Substitutions in an antibody Fv against a bacterial monooxygenase

The starting design was an antibody Fv set against the helices and an arginine- and proline-rich loop of a bacterial monooxygenase. All structures were computed, and every statement about binding came from a predicted assessment of the interface, not from measurement.

Target: MTRRVRVLVWHADLGAPEELLETYHQVSRKMAGTAGLLGNELLRSTTEPGTYVLISEWESLAAFRAWDVSDGHLVTVPLRRFRDPRRPGRPFDICEVDAAY

Starting design: VH: EVHLVESGGALVKPGGSLKLSCAASGFISNILSPSWVRQTPDKRLEWVATITFNGNYKYYPDSVKGQFTISRDNAKNTLYLQMSSLKSEDTAMYYCSIEDDYNKRYWGQGTSVTVSS VL: DVLMTQTPLSLPVSLGDQASISCKSSQSLLYIIDGNVLEWYLQKPGQSPKLLVYKVSKRASGVPDRFSGSGSGTDFTLKISRVEAEDLGTYYCFQQLWLLLAFGGGTKLEIK

Predicted structure:
């Protein structure tokens, strides 16, 4: 049974929250129509100032992996400098949807 | 094409200090996670420092924490490594290694540091 | 911190032999972002490291098909199907998780 996947990427605004948000919009518009992508959201942490989580949802782990290794993945490059440096080894997580209501 | 050139390596006595430089040139739009890596005489490669693109966060392994300081000058596209209290185990070829926005990693040719009495 | 354990440290061969080099990571490399799970480098004397294999199994440009990478999770292998003189040198596995870099201890491929 193929499970949906949520990919979480922590970001820091680095003192420039408007620039992060503008970059997110530009990248997300270019992501429109990506095979297997069900959508994405940018969440602002209410407890960690300057911290944001970009959550994307994919039809399957295989769909995410196919995109992640492709040239289509390069549209996300402008966001990479905002990856949360306070998480130096792992500013991301990849989760399968194990249950939902 | 990106070129990295390290400089500043020398023969120093134990307890001495050195500042290494790495100049980046060529066609590169951004540098995300510049790093210093050293190669000891036994050919081991060892990561020693990483700095974020804006210079605000710096990371070191425990082996050199408090001894080395990485820094950068973005206007000059130059990466630095300040080394202090040098010991014989710090003898190595020091390489800079730079990742661009596209996860392409570049290496310099190295600069030699020898710590010997 | 990720620890990369590489074996053997020295691999004497005759030209034309098959060679196999193992790399083990202290943390699973499954499910990472950017597709750069594990890389293999060759360093010849007097040179900086050169990329051979990236994303576990993809050969870098200009790398002959006698090089193959495989593995998943914590266990990875580089194989050379027929060793040639230009293949001699020291091989390293490498991993980067965002800001942290880790190298295997190296394997010197040398003539018996």
């Amino acid at each position: 049974m193929t499970r949906r996947v949520r990919v979480l990427v922590w970001h820091a605004d680095l003192g420039a929250p408007e620039e992060l948000l503008e970059t997110y919009h530009q990248v997300s518009r270019k992501m429109a129509g990506t095979a297997g992508l069900l959508g994405n959201e940018l969440l602002r942490s209410t407890t960690e100032p300057g911290t944001y989580v970009l959550i994307s949802e994919w039809e399957s782990l295989a769909a995410f992996r196919a995109w992640d290794v492709s040239d289509g993945h390069l549209v996300t490059v402008p966001l990479r400098r905002f990856r949360d440096p306070r998480r130096p080894g792992r500013p991301f997580d990849i989760c399968e949807v194990d249950a939902a209501y | 094409e990106v070129h990295l050139v390290e400089s500043g390596g020398a023969l120093v006595k134990p307890g001495g200090s050195l500042k290494l430089s790495c100049a980046a040139s060529g066609f590169i739009s951004n540098i995300l996670s510049p790093s210093w890596v050293r190669q000891t005489p036994d050919k081991r490669l060892e990561w020693v420092a990483t700095i974020t693109f804006n210079g605000n966060y710096k990371y070191y392994p425990d082996s050199v924490k408090g001894q080395f300081t990485i820094s950068r000058d973005n206007a000059k596209n130059t990466l630095y490594l300040q080394m202090s209290s040098l010991k014989s185990e710090d003898t190595a070829m020091y390489y800079c290694s730079i990742e661009d926005d596209y996860n392409k990693r570049y290496w310099g040719q190295g600069t030699s540091v020898t710590v010997s009495s | 911190d990720v620890l990369m354990t590489q074996t053997p440290l020295s691999l004497p061969v005759s030209l034309g032999d098959q060679a196999s080099i193992s790399c083990k990571s202290s943390q699973s490399l499954l499910y990472i972002i950017d597709g750069n799970v594990l890389e293999w480098y060759l360093q010849k004397p007097g040179q900086s490291p050169k990329l051979l294999v990236y994303k576990v199994s993809k050969r870098a440009s200009g790398v002959p098909d006698r090089f193959s990478g495989s593995g998943s999770g914590t266990d990875f292998t580089l194989k050379i199907s027929r060793v040639e003189a230009e293949d001699l040198g020291t091989y390293y596995c490498f991993q980067q998780l965002w800001l942290l870099l880790a190298f295997g201890g190296g394997t010197k491929l040398e003539i018996k």

Numbering ran sequentially along each chain, without an antibody numbering scheme. The heavy chain met target L14, the helical stretch from L74 to R81, and P85, R86 and P88 in the loop. Light CDR-L1 reached target V9, R65, D68 and F92, with light D34 forming salt bridges to target R80 and R83. Light CDR-L3 lay along the loop around target P88. Each design was compared with the template, the best design up to that point.

1. Light N36→K and L97→Q together were expected to enhance affinity. Neither residue at light 36 held a steady contact, and light Q97 packed on target G89 as leucine had. Nearby, light Y31 gained target F64, light I32 moved from target F92 to D68 and V69, and light D34 lost its salt bridge to target R80. Neither substitution could be credited alone, and both entered the template.

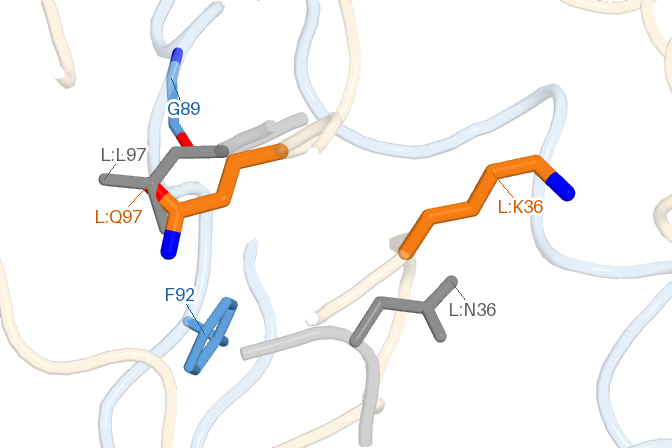
Light L97→Q and N36→K with target G89 and F92, showing old side chains in gray, new ones in orange and target residues in blue. Throughout, dashed lines are the polar contacts of just the one model drawn; the text follows the consensus of the predictions, so the two can differ.

2. Light L100→F was predicted to diminish binding. Both side chains packed on target P88 and G89, but light W98 lost a hydrogen bond to the target D84 backbone. The larger ring may have disturbed the seating of CDR-L3. The template stayed.

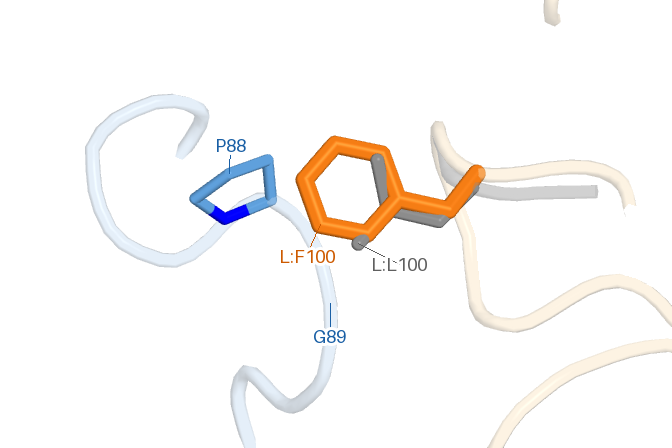
Light L100→F with target P88 and G89.

3. With heavy L32→F, F53→Y, Y59→R and N103→S, the design was less likely to bind, by the model. Heavy F32 packed on target R80 instead of R81, heavy Y53 lost target L14, and the shorter heavy S103 gave up the hydrogen bond to target R80. Heavy R59 preserved tyrosine's contacts with target P85 and P88, which suggested that the cost lay elsewhere. The set was dropped.

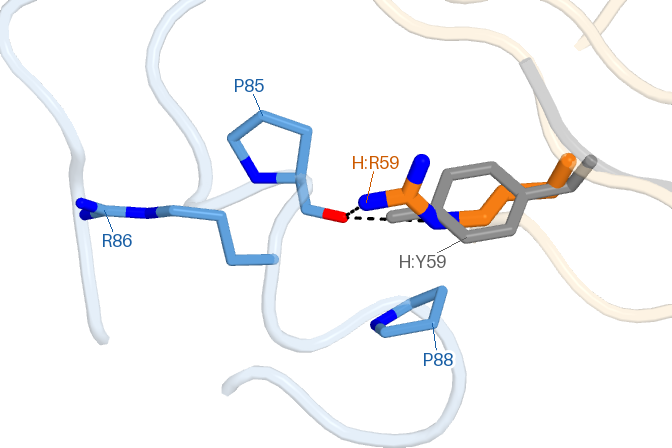
Heavy Y59→R with target P85, R86 and P88.

4. Light Y31→F with Q97→L was expected to hurt. Without the hydroxyl, light F31 lost the hydrogen bond to target R65, along with packing on R65 and F64, though it kept target L61 and I94. Light L97 still met target G89. The contacts pointed toward light 31, but the pairing left that unproven, and neither substitution was kept.

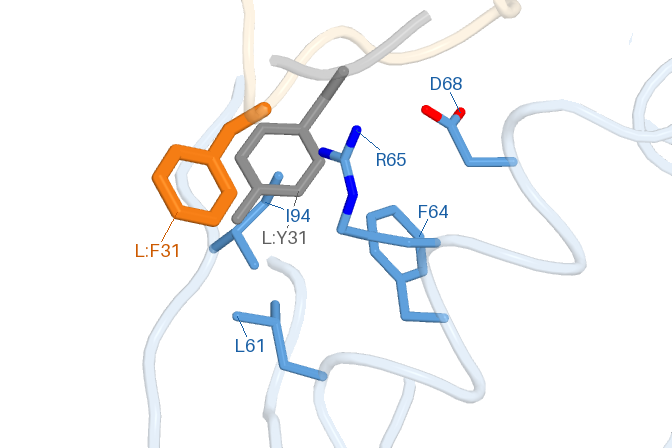
Light Y31→F with target L61, F64, R65, D68 and I94.

5. On its own, heavy F53→Y was expected to reduce affinity. Phenylalanine had packed on target L14 and R81, whereas tyrosine held only R81. Light W98 also lost its bond to the target D84 backbone. A polar hydroxyl probably suited the nonpolar surface of target L14 poorly, so phenylalanine remained.

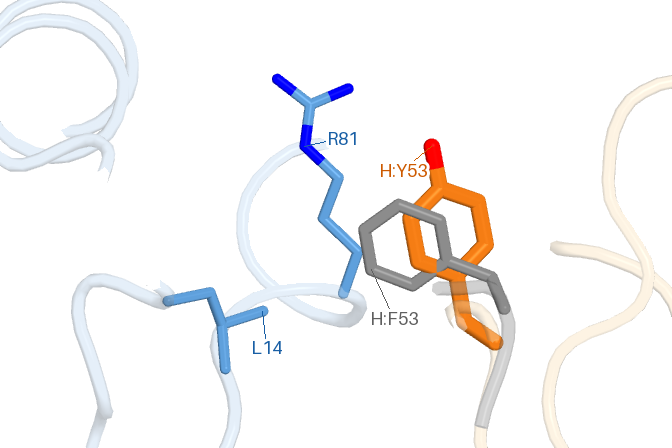
Heavy F53→Y with target L14 and R81.

6. Heavy N103→R, combined with light I32→Y, Q97→L and L100→I, was predicted to diminish binding. Heavy 103 exchanged a hydrogen bond to target R80 for a nearby like charge, a plausible source of repulsion. Light 32 moved from target D68 and V69 to R65 and F92, while light 97 and 100 kept their partners. No substitution was isolated, and the template stood.

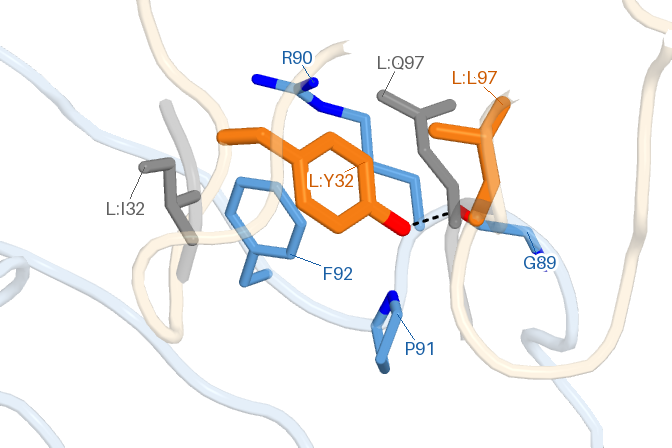
Light I32→Y and Q97→L with target G89, R90, P91 and F92, the old binder laid onto the new pose.

7. Light Y31→K, I33→A, L99→I and L100→N made the design far less likely to bind, by the model. Light K31 only grazed target R65, and light A33 no longer reached target F64 or F92. Light I99 lost its packing and backbone bond with target P88, and light N100 had no lasting contact. The pose shifted, separating heavy Y57 and Y59 from their loop contacts. Removing so much nonpolar packing at once probably unseated the Fv, and the set was discarded.

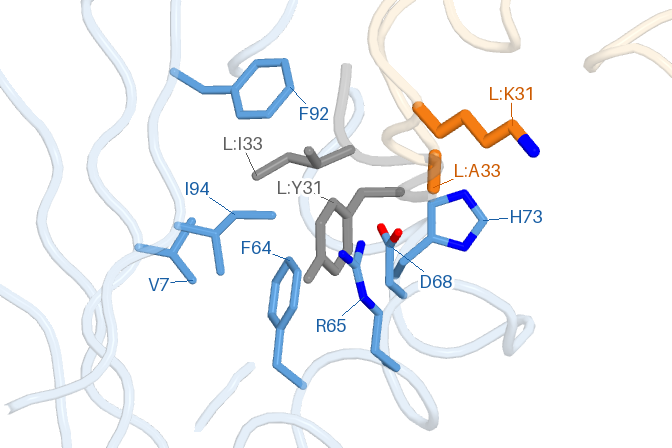
Light I33→A and Y31→K with target V7, F64, R65, D68, H73, F92 and I94.

8. Heavy Y59→D was expected to reduce affinity sharply. Tyrosine had bonded to the target P85 backbone and packed on P88, and aspartate did neither. New heavy-chain contacts with target L14 and F82 did not compensate. Since arginine had kept both of tyrosine's contacts, the position seemed to need reach and a hydrogen-bond donor, which aspartate lacked. Tyrosine stayed.

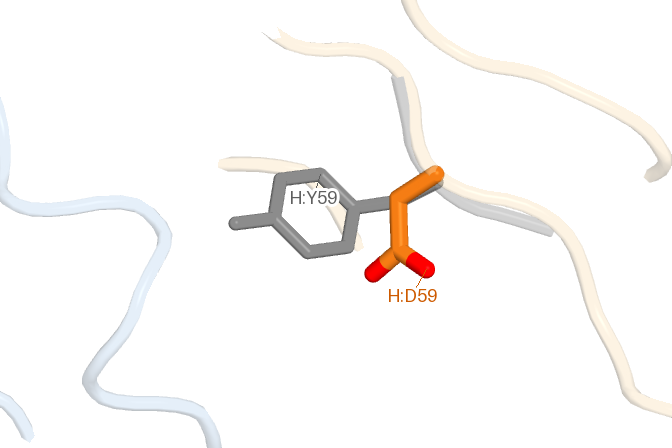
Heavy Y59→D, with the old binder laid onto the new pose and no target residue close enough to draw.

9. Light V37→N was predicted to boost binding. Neither residue touched the target steadily, but CDR-L1 rearranged its contacts. The backbones of light L30, Y31 and D34 gained hydrogen bonds to target R65, R90 and D68, respectively. Light Y31 lost packing on target F64 and R65, and light I32 lost its bond to target D68. The benefit was presumably indirect, through loop shape. This design became the template.

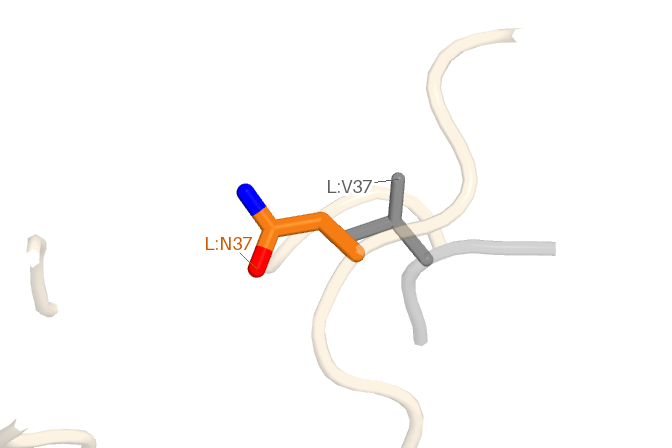
Light V37→N, with no target residue close enough to draw.

10. Heavy I28→T and P34→M, with light I32→S and L100→I, were expected to help. Both heavy positions stayed out of steady contact, and light 32 only brushed the target before and after. Light I100 kept the packing on target P88 and G89 and added a backbone-to-backbone bond with P88, while light Q97 lost a bond to target R90. The added bond may have contributed, but light I100 had also appeared in design 6 and was never tested alone. All four were carried forward.

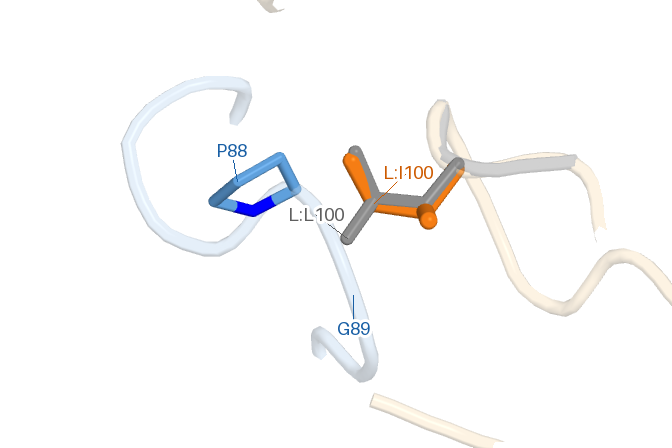
Light L100→I with target P88 and G89.

11. Light L30→I left predicted affinity about the same. Leucine had skimmed target R65, and isoleucine bonded to it through the backbone. Such a bond needs no particular side chain, and it brought no evident gain. The template was retained.

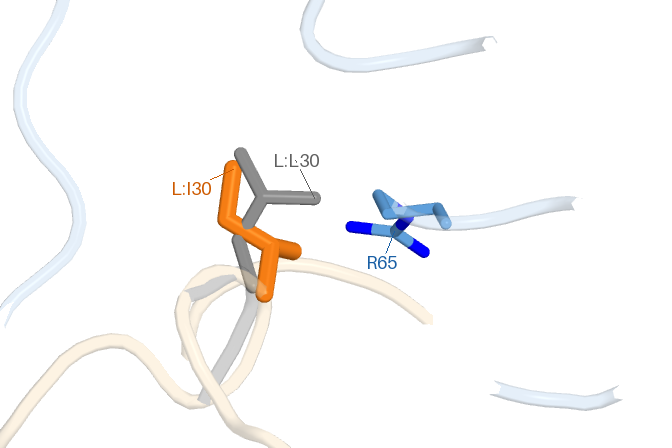
Light L30→I with target R65.

12. Heavy N30→R was expected neither to help nor to hurt. Asparagine had made no stable contact, whereas arginine bonded to the target P78 backbone and packed on R81. Repulsion from target R81 and the loss of the light I100 bond to target P88 may have cancelled those gains. It was not adopted.

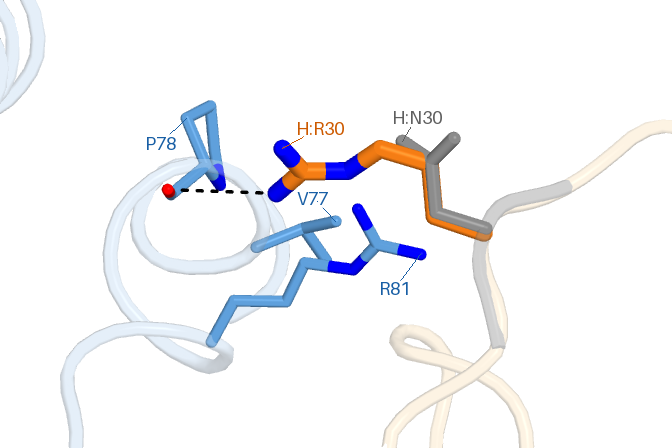
Heavy N30→R with target V77, P78 and R81.

13. Light W98→I was predicted to diminish binding greatly. Tryptophan had packed on target R83, P88 and P91 and bonded to the D84 backbone, but isoleucine retained only P91. The backbone bonds from light Y31 to target R90 and light I100 to target P88 also disappeared. The broad indole, with its NH donor, apparently spanned this loop as a small aliphatic group could not. Tryptophan was kept.

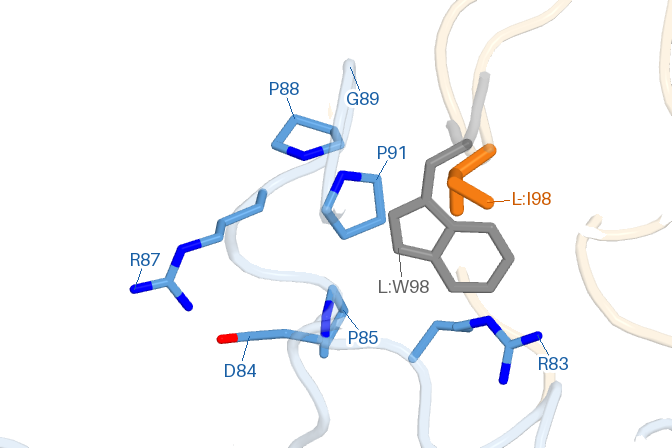
Light W98→I with target R83, D84, P85, R87, P88, G89 and P91.

14. Heavy L32→A was expected to hurt. Leucine had rested on target R80 and R81, while alanine scarcely reached R80. Light I33 also lost target F64. A methyl group was probably too short to cover the aliphatic stems of the arginines, and leucine remained.

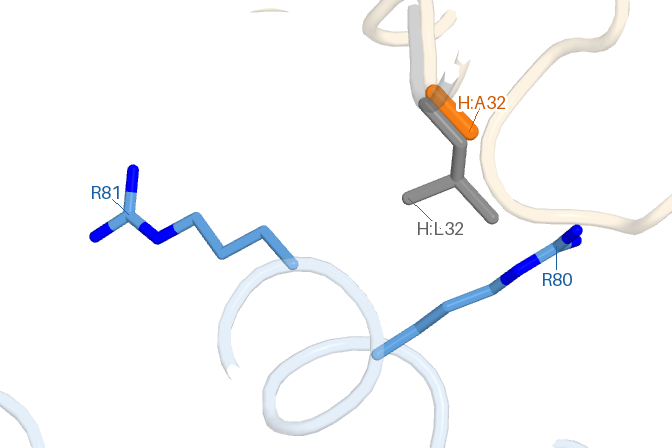
Heavy L32→A with target R80 and R81.

15. With heavy Y102→F and light L30→I, the design was about as likely to bind as the template, by the model. Heavy F102 kept target V77 but lost L74, and light I30 packed more fully on target R65. Since light L30→I had been neutral alone, the tyrosine hydroxyl seemed dispensable. The template did not change.

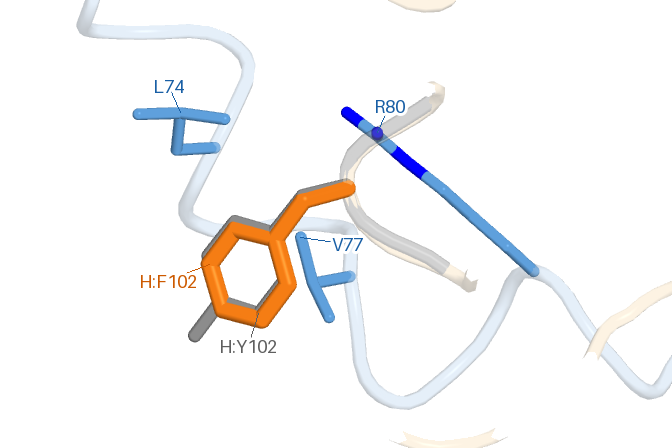
Heavy Y102→F with target L74, V77 and R80.

16. Light Q97→R made little difference to predicted binding. Arginine kept the packing on target F92 and added some on R90, at the price of a nearby like charge. The backbone bonds from light Y31 to target R90 and light I100 to target P88 were lost. Gains and losses appeared to balance, and glutamine stayed.

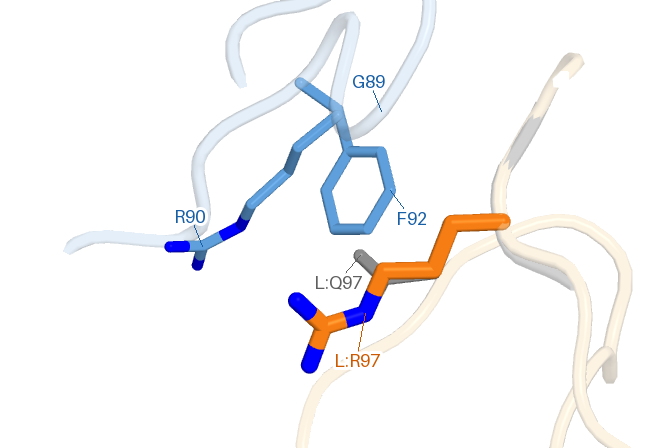
Light Q97→R with target G89, R90 and F92.

Design 10 was the best overall, with a confidently modelled interface, and was predicted to bind far better than the start. It carried heavy I28→T and P34→M, and light I32→S, N36→K, V37→N, L97→Q and L100→I.

Final design: VH: EVHLVESGGALVKPGGSLKLSCAASGFTSNILSMSWVRQTPDKRLEWVATITFNGNYKYYPDSVKGQFTISRDNAKNTLYLQMSSLKSEDTAMYYCSIEDDYNKRYWGQGTSVTVSS VL: DVLMTQTPLSLPVSLGDQASISCKSSQSLLYSIDGKNLEWYLQKPGQSPKLLVYKVSKRASGVPDRFSGSGSGTDFTLKISRVEAEDLGTYYCFQQQWLILAFGGGTKLEIK

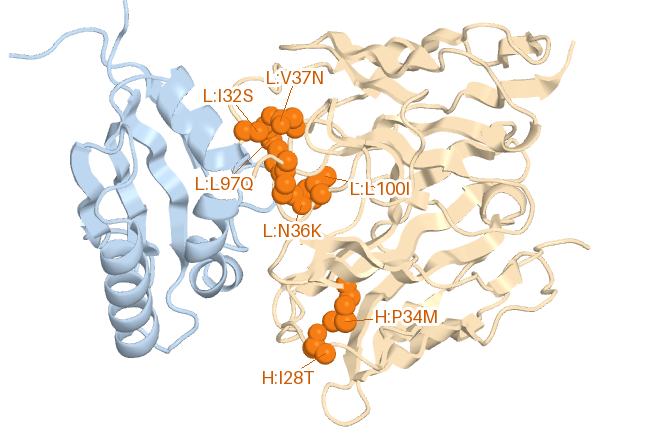
The whole final complex, with the target in pale blue, the binder in pale orange and side chains that differ from the start as orange spheres.

The predictions favored a close grip on the target loop from R83 to P91. Single substitutions supported tryptophan at light 98 and a long hydrogen-bond donor such as tyrosine at heavy 59, with aliphatic light L99 and I100 lying alongside target P88. They also favored heavy F53 against target L14, heavy L32 over target R80 and R81, and asparagine at light 37, away from direct contact.

The evidence was less direct for light Y31 and I33 on the hydrophobic patch around target F64, F92 and I94, and for neutral heavy N103 beside target R80. Light D34 paired with target R80 and R83 but was never varied. The predictions argued against shrinking light 98 or heavy 32, aspartate at heavy 59, a hydroxyl at heavy 53 and an aromatic ring at light 100. Placing arginines beside the target's own brought no predicted gain.